Target, the bacterial transcriptional regulator WhiB: MDWRHQASCREEDPELFFPIGNTGPALLQIEEAKAVCRRCPVMEHCLQWALESGQNDGVWGGLSEDERRSLKRRAARNRSRSAA

Starting nanobody, numbered sequentially along its chain: QVQLQESGGGLVQPGGSLRLSCSASGSISSINKMGWYRQALGKQRELVANIRSNGRTKYIDSVKGRFTISRDNAKNMVYLQMNSLKPEDTAVYFCNAEKTYGAFIFPEDNYWGQGTQVTVSS

Co-folded model of the target and the binder:
Amino acid sequence: MDWRHQASCREEDPELFFPIGNTGPALLQIEEAKAVCRRCPVMEHCLQWALESGQNDGVWGGLSEDERRSLKRRAARNRSRSAA
Amino acid sequence: QVQLQESGGGLVQPGGSLRLSCSASGSISSINKMGWYRQALGKQRELVANIRSNGRTKYIDSVKGRFTISRDNAKNMVYLQMNSLKPEDTAVYFCNAEKTYGAFIFPEDNYWGQGTQVTVSS
Repeated sequence: MDWRHQASCREEDPELFFPIGNTGPALLQIEEAKAVCRRCPVMEHCLQWALESGQNDGVWGGLSEDERRSLKRRAARNRSRSAA
Repeated sequence: QVQLQESGGGLVQPGGSLRLSCSASGSISSINKMGWYRQALGKQRELVANIRSNGRTKYIDSVKGRFTISRDNAKNMVYLQMNSLKPEDTAVYFCNAEKTYGAFIFPEDNYWGQGTQVTVSS
């Protein structure tokens, strides 16, 4: 089954999830997008999909692009330590 | 059902400029992101720049400050202004359009032009 049919973001303006800039309005937009994700029944699946598919921009699965970038950096460091 | 037509490629000296154009036609109503990828000989296709319908842009680090992507939504055109060209920019440049799942944010299909050659050599 295509989990995207269940996503709460389908009812929103798609551009809500792709704020421009890093000013106060963009930060408020990020929190608004996260609130949509927090009520989404497929939030965790969406986050995992975004990480695996390389969605580097926008709010996905309740996390901002900066938060997902931080997750990827931590995972890369852990792999380097395990390989050493 | 999306047709993309590139133009503007060619041979140019280092330090020169080119402007690539891409027109989109067909079933374009759910295309929210358009952009340019390039593929150099022996390399994988890589993103160069993209632009969303709201004007949000993204560039790879190696082209920041030299390349500018722009979009004319009324004409369904996307442009790549390439300044201060370097030999490492030599590649086939492909226009890309990302179609979403209905009106959702999720990408579903990608459409590609046939590519236009950009060659930077003295």

All structures and binding outcomes described here were computed rather than measured.

## Design 1

Mutating nanobody Arg52 to Tyr in CDR2 and Ala103 to Met in CDR3 gave a poorer predicted binder than the starting sequence, which remained the working design. Arg52 had formed a salt bridge with target Glu15 and rested against target Phe18, whereas Ala103 only grazed target Pro14. The variant could not be placed reliably. Loss of the positive charge was a plausible cause, but the two mutations were not separated.

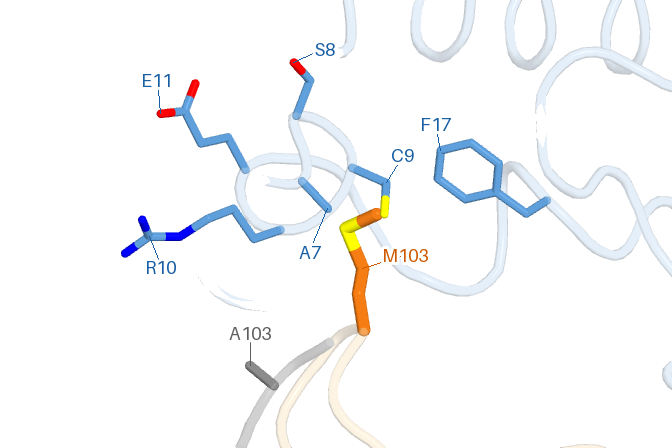
Ala103 to Met overlaid on the earlier pose near target Cys9, Arg10 and Phe17, with the old side chain gray, the new one orange and target residues blue. These views use one predicted model apiece and draw its polar contacts as dashes; a bond that most other predictions lack is treated as absent in the text.

## Design 2

Phe104 to Val, in CDR3, was predicted to weaken binding and was discarded. The phenyl ring had lain against Arg10 in a target helix. Aromatic rings offer arginine a broad, flat surface that valine lacks, although without a dependable model of the variant this explanation remained an inference.

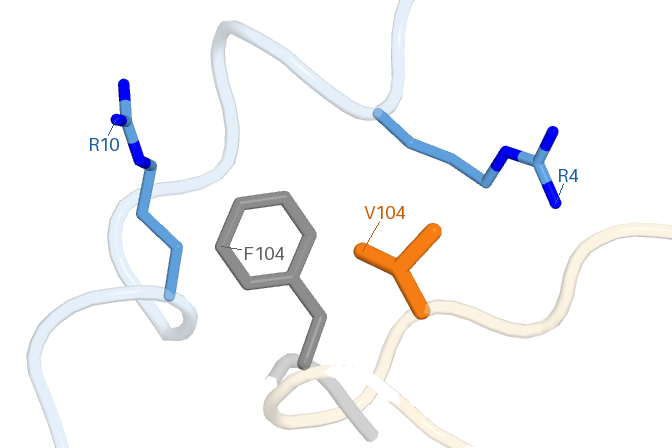
Phe104 to Val overlaid on the earlier pose, with target Arg4 and Arg10.

## Design 3

With Phe104 to Glu, the nanobody ranked worse than the working design. A carboxylate might in principle have paired with target Arg10, the ring's former partner, but no reliable complex emerged. Complementary charge apparently could not replace aromatic packing here.

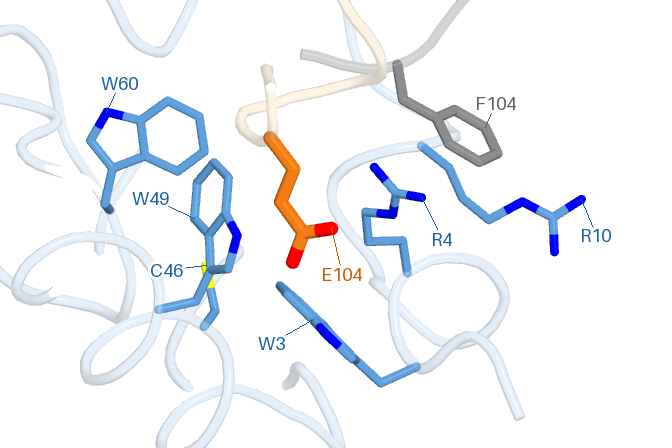
Phe104 to Glu overlaid on the earlier pose, with target Arg4, Arg10 and Trp60.

## Design 4

The CDR2 mutation Asn54 to Ile lowered predicted affinity and was not kept. Asn54 had contacted target Glu15 and Ile20, with hydrogen bonds to Glu15 and the backbone of target Phe18. An isoleucine side chain can form neither bond, which may explain the result, though its own placement was uncertain.

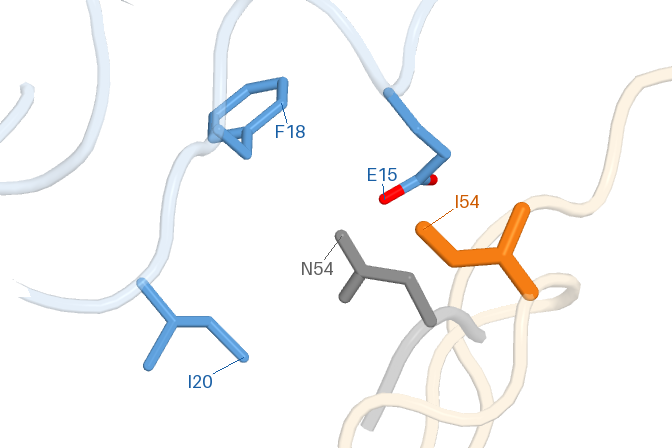
Asn54 to Ile, with target Glu15, Phe18 and Ile20.

## Design 5

Lys58 to Tyr in CDR2, combined with Pro107 to Tyr in CDR3, was inferior by the score. Lys58 had made a salt bridge with target Asp57. Pro107 had leaned on target Trp49 while its backbone hydrogen-bonded to target Arg4. The new contacts were unresolved, and either the lost charge or an altered loop shape could have been responsible.

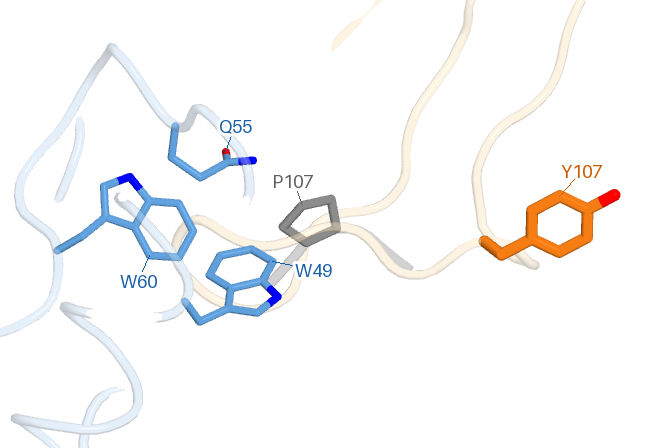
Pro107 to Tyr overlaid on the earlier pose, with target Trp49, Gln55 and Trp60.

## Design 6

Arg52 to Lys ranked worse than the working design. Lysine retained the charge needed to pair with target Glu15, yet yielded no convincing binding geometry. This suggested that arginine's reach, or a flat guanidinium group suited to lying against target Phe18, mattered beyond charge alone.

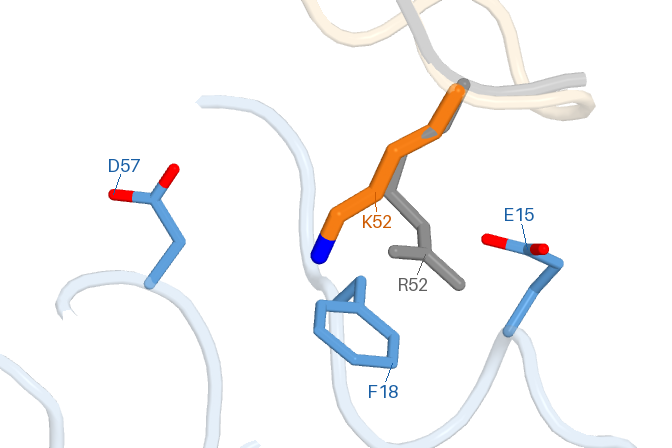
Arg52 to Lys overlaid on the earlier pose, with target Glu15, Phe18 and Asp57.

## Design 7

Two CDR2 mutations, Arg52 to Trp and Gly55 to Val, together gave lower predicted affinity. Tryptophan could not preserve the salt bridge to target Glu15, and valine added bulk where glycine had only brushed target Ile20. Valine might also have strained the loop, but no trustworthy structure was available to distinguish these effects.

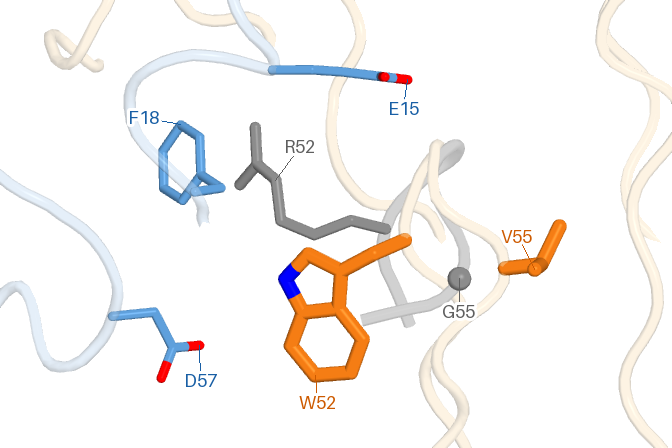
Arg52 to Trp and Gly55 to Val, with target Glu15, Phe18 and Asp57.

## Design 8

Pairing Lys58 to Tyr with the CDR3 mutation Ile105 to Phe produced a poorer predicted binder, so the starting sequence still stood. Ile105 had occupied a hydrophobic patch formed by target Cys9, Pro14, Phe17, Phe18 and Trp60. The variant's orientation was uncertain. A rigid ring may have fitted badly there, but Lys58's salt bridge to target Asp57 was also removed.

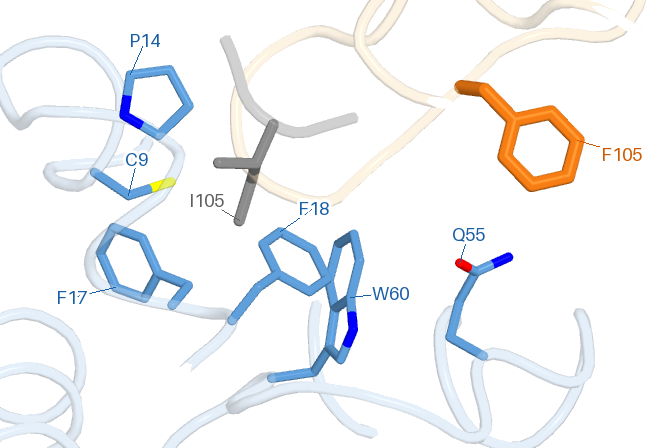
Ile105 to Phe overlaid on the earlier pose, with target Pro14, Phe17, Phe18 and Trp60.

## Design 9

Ile105 to Met was predicted to strengthen binding, and this variant became the working design. Methionine contacted the same target residues as isoleucine: Cys9, Pro14, Phe17, Phe18 and Trp60. Elsewhere, nanobody Arg56 lost its contact with target Ile20. The contacts therefore did not explain the gain, although a flexible, unbranched chain may have conformed better to the patch.

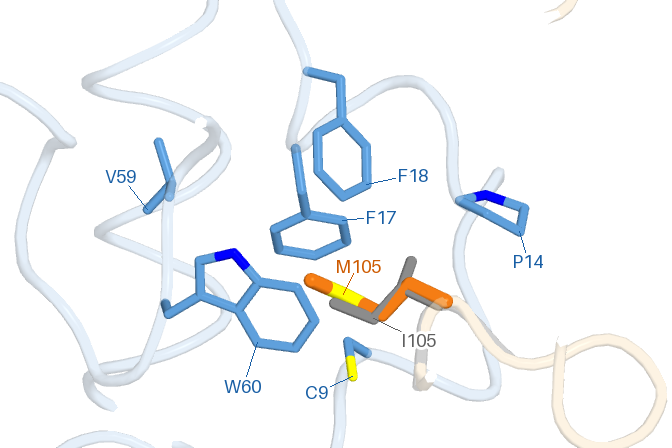
Ile105 to Met, with target Cys9, Pro14, Phe17, Phe18 and Trp60.

## Design 10

Arg52 to Gln, together with Tyr101 to Arg in CDR3, ranked far worse. In the working design, Arg52 lay against target Phe18, and Tyr101 contacted target Arg4 and His5, hydrogen-bonding to the latter. No reliable complex was obtained. Repulsion between the new arginine and target Arg4 was possible, as was a penalty for shortening residue 52.

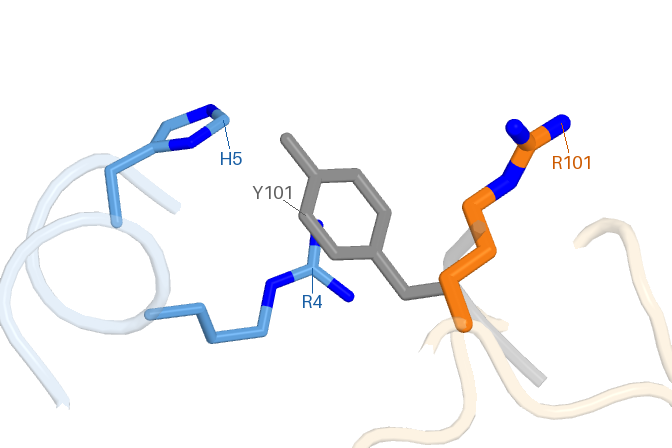
Tyr101 to Arg overlaid on the earlier pose, with target Arg4 and His5.

## Design 11

Predicted affinity was much lower with Lys58 to Asn and Phe104 to Pro. Lys58 now made only marginal contact with target Asn56 and Asp57, while Phe104 still rested on target Arg10. Proline removed the aromatic surface and may have distorted CDR3, but the variant's geometry was unresolved and neither mutation was tested alone.

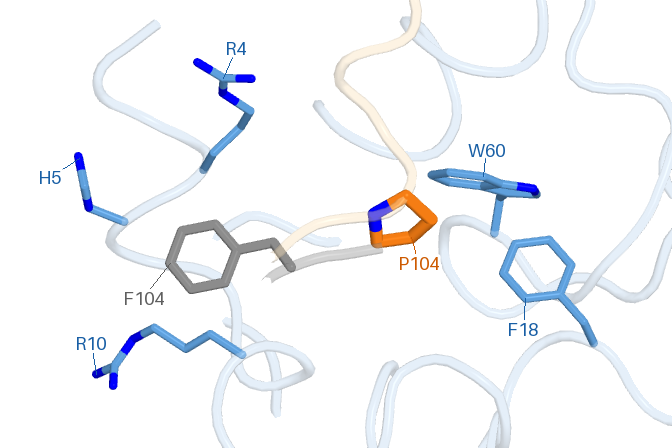
Phe104 to Pro overlaid on the earlier pose, with target Arg4, His5 and Arg10.

## Design 12

Arg52 to Leu was far inferior to the working design by the score. Leucine might have seemed a suitable partner for target Phe18, which arginine had contacted, but the variant found no well-defined position. With target Glu15 and Asp57 nearby, this site probably favored a long cationic side chain over a purely hydrophobic one.

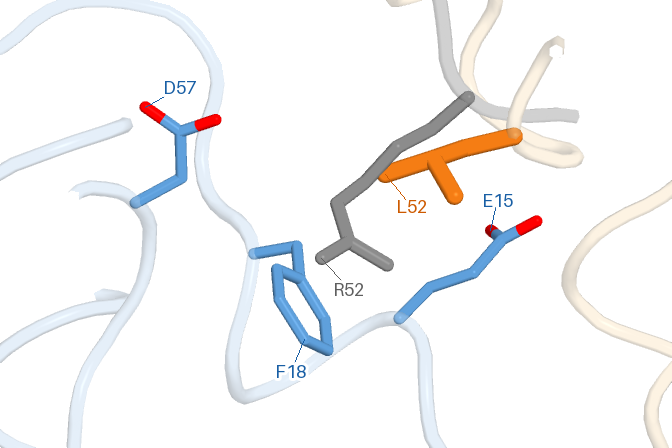
Arg52 to Leu, with target Glu15, Phe18 and Asp57.

## Design 13

Introduced alone, Arg52 to Tyr gave a much poorer predicted binder. No credible model showed the new ring taking over arginine's contact with target Phe18. Together with the lysine and leucine results, this suggested that the site needed arginine's combination of charge, length and flatness.

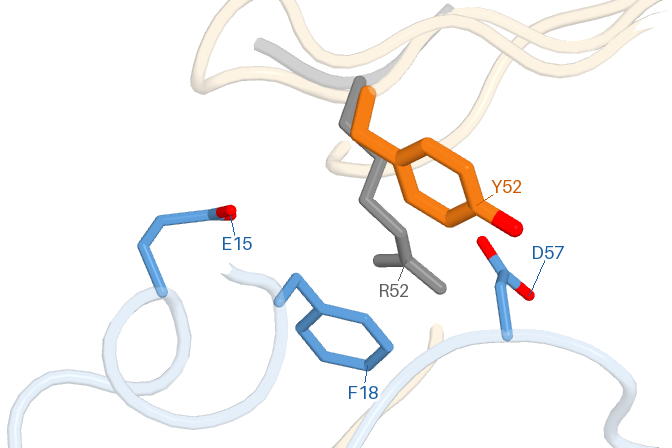
Arg52 to Tyr overlaid on the earlier pose, with target Glu15, Phe18 and Asp57.

## Design 14

Phe104 to Ile ranked worse than the working design. The mutation exchanged the ring beside target Arg10 for a branched aliphatic group whose contacts could not be established. As with valine, hydrophobic character alone seemed insufficient.

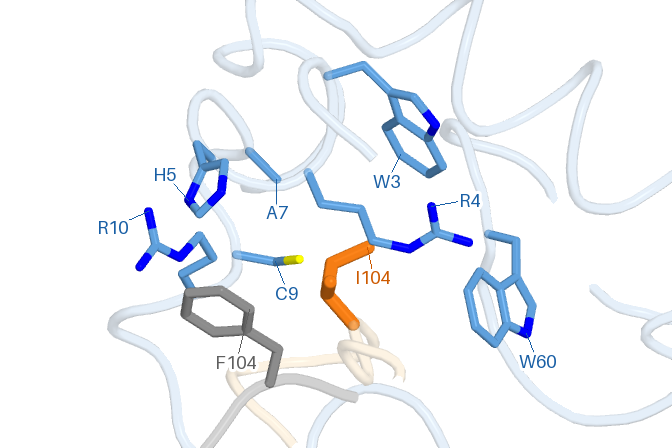
Phe104 to Ile, with target Trp3, Arg4, Arg10 and Trp60.

## Design 15

The CDR3 mutations Phe104 to Met and Phe106 to Thr were jointly predicted to weaken binding and were dropped. Phe104 had contacted target Arg10, and Phe106 had filled a pocket lined by target Trp3, Arg4, Ala7, Cys9, Cys46, Trp49 and Trp60. Small, polar threonine would probably underfill that pocket, but the variant lacked a dependable structure and either mutation could have contributed.

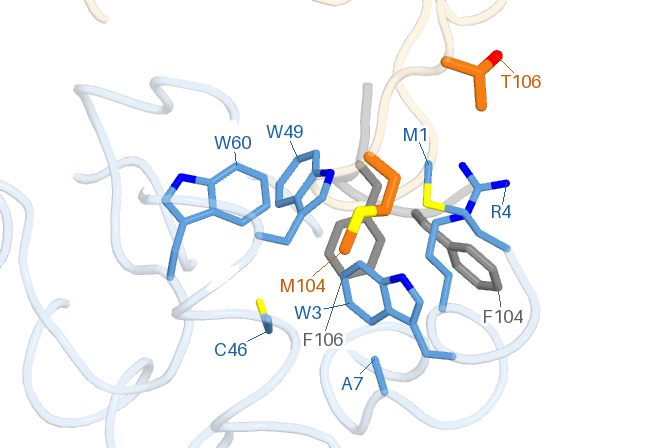
Phe104 to Met and Phe106 to Thr overlaid on the earlier pose, with target Trp3, Trp49 and Trp60.

## Design 16

Ala103 to Val was superior by the score and joined Met105 in the working design. Whereas alanine had scarcely reached target Pro14, valine packed against target Phe17, Phe18 and Trp60, and the nanobody shifted on the target. Nanobody Asn32, Arg52 and Arg56 gained packing contacts with target Pro14, Glu15 and Ile20, respectively. Nanobody Tyr101 lost its contacts with target Arg4 and His5, including the hydrogen bond. Burying a compact hydrophobic group among the aromatic rings, along with the added packing elsewhere, presumably outweighed those losses.

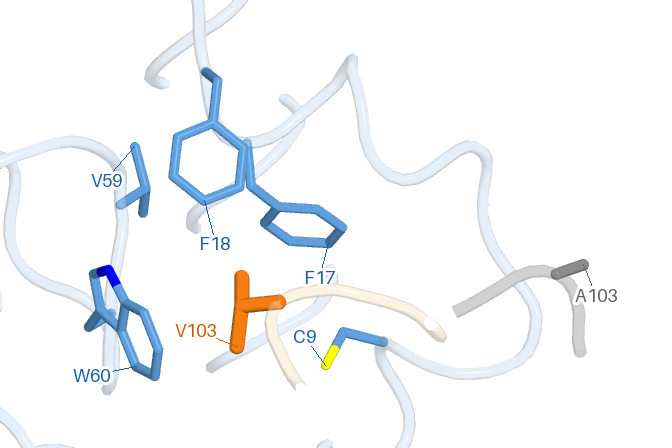
Ala103 to Val, with the old binder overlaid on the new pose beside target Phe17, Phe18 and Trp60.

## Design 17

Combining Asn32 to Phe in CDR1 with Val103 to Phe lowered predicted affinity sharply. Asn32 had sat against target Pro14, and Val103 against target Phe17, Phe18 and Trp60. Large rings may have overcrowded either site, but the variant could not be positioned well enough to tell.

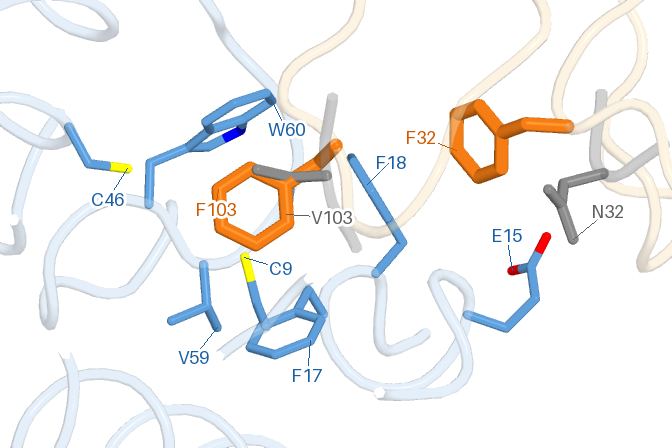
Val103 to Phe and Asn32 to Phe, with target Glu15, Phe17, Phe18 and Trp60.

## Design 18

Ile28 to Thr in CDR1, with Tyr101 to Gly, ranked far worse and left the working design unchanged. Ile28 had no persistent target contact, while Tyr101 had come to rest on target Arg10. Glycine would remove that packing and could loosen CDR3. The new geometry was uncertain, however, and an indirect effect of Thr28 was not excluded.

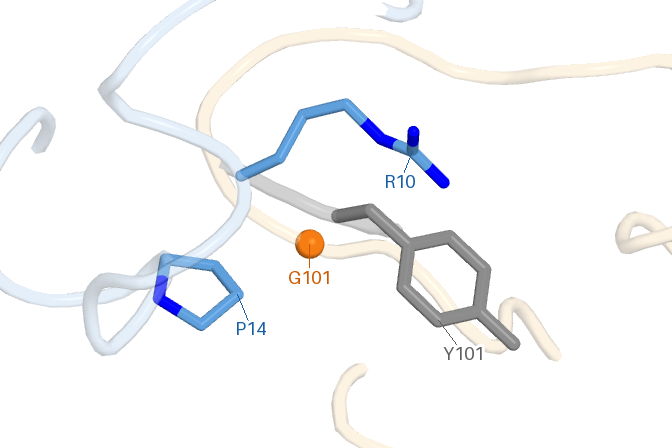
Tyr101 to Gly, with target Arg10 and Pro14.

## Design 19

Thr100 to Asn and Tyr101 to Val, both in CDR3, gave a far better predicted binder and were retained. Asn100 packed against target Pro14, which threonine had only skimmed, and Val101 kept the contact with target Arg10. Nanobody Asn32 gained a hydrogen bond to target Glu15 as nanobody Asn54 lost its own, and nanobody Phe104 lost a contact with target Trp49. The loop may have seated better around Pro14, but these modest changes did not clearly explain so large a gain, and neither mutation could be credited alone.

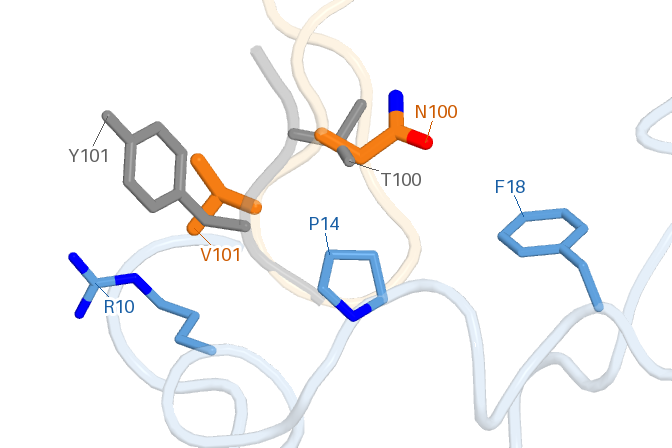
Tyr101 to Val and Thr100 to Asn, with target Arg10, Pro14 and Phe18.

## Final design and target preferences

The best design carried Thr100 to Asn, Tyr101 to Val, Ala103 to Val and Ile105 to Met. It ranked far better than the starting nanobody, and its interface was predicted with confidence.

Final sequence: QVQLQESGGGLVQPGGSLRLSCSASGSISSINKMGWYRQALGKQRELVANIRSNGRTKYIDSVKGRFTISRDNAKNMVYLQMNSLKPEDTAVYFCNAEKNVGVFMFPEDNYWGQGTQVTVSS

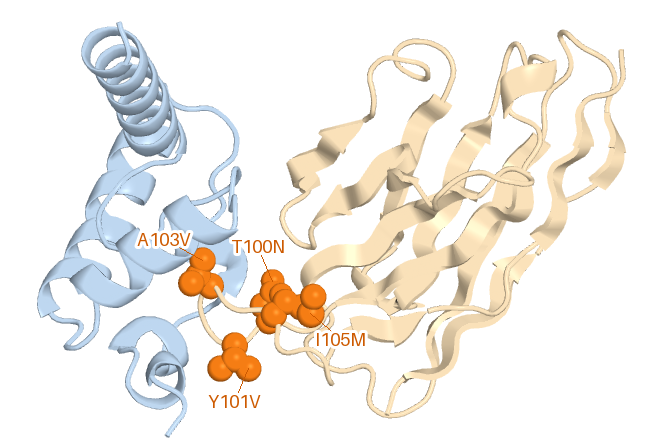
The final complex, with the target pale blue, the nanobody pale orange and side chains that differ from the start as orange spheres.

The predictions favored hydrophobic CDR3 side chains at two neighboring target sites, although their occupants changed. In the final model, compact Val103 covered target Cys9, Phe17, Phe18 and Trp60, where residue 105 had originally sat. Phe104 occupied most of the former Phe106 pocket, contacting target Trp3, Arg4, Ala7, Cys9, Cys46 and Trp60, while Phe106 retained only target Arg4. Met105, beneficial when introduced, was no longer among the main contacts. Alongside these, Asn100 and Val101 supplied modestly sized partners for target Pro14 and Arg10.

In CDR1 and CDR2, the favored side chains were polar or cationic. Nanobody Arg52 paired with target Glu15 and lay against target Phe18, Arg56 bridged to target Asp57 and Glu65, and Lys58 also engaged target Asp57. Nanobody Asn32 and Asn54 hydrogen-bonded to target Glu15 and the target Phe18 backbone, respectively.

The predictions argued most directly against replacing nanobody Arg52, even with lysine, making Asn54 hydrophobic, or removing the ring of Phe104. Bulky residues at 103, phenylalanine at 105, threonine at 106, and glycine or arginine at 101 also appeared unfavorable, but were tested only alongside other mutations.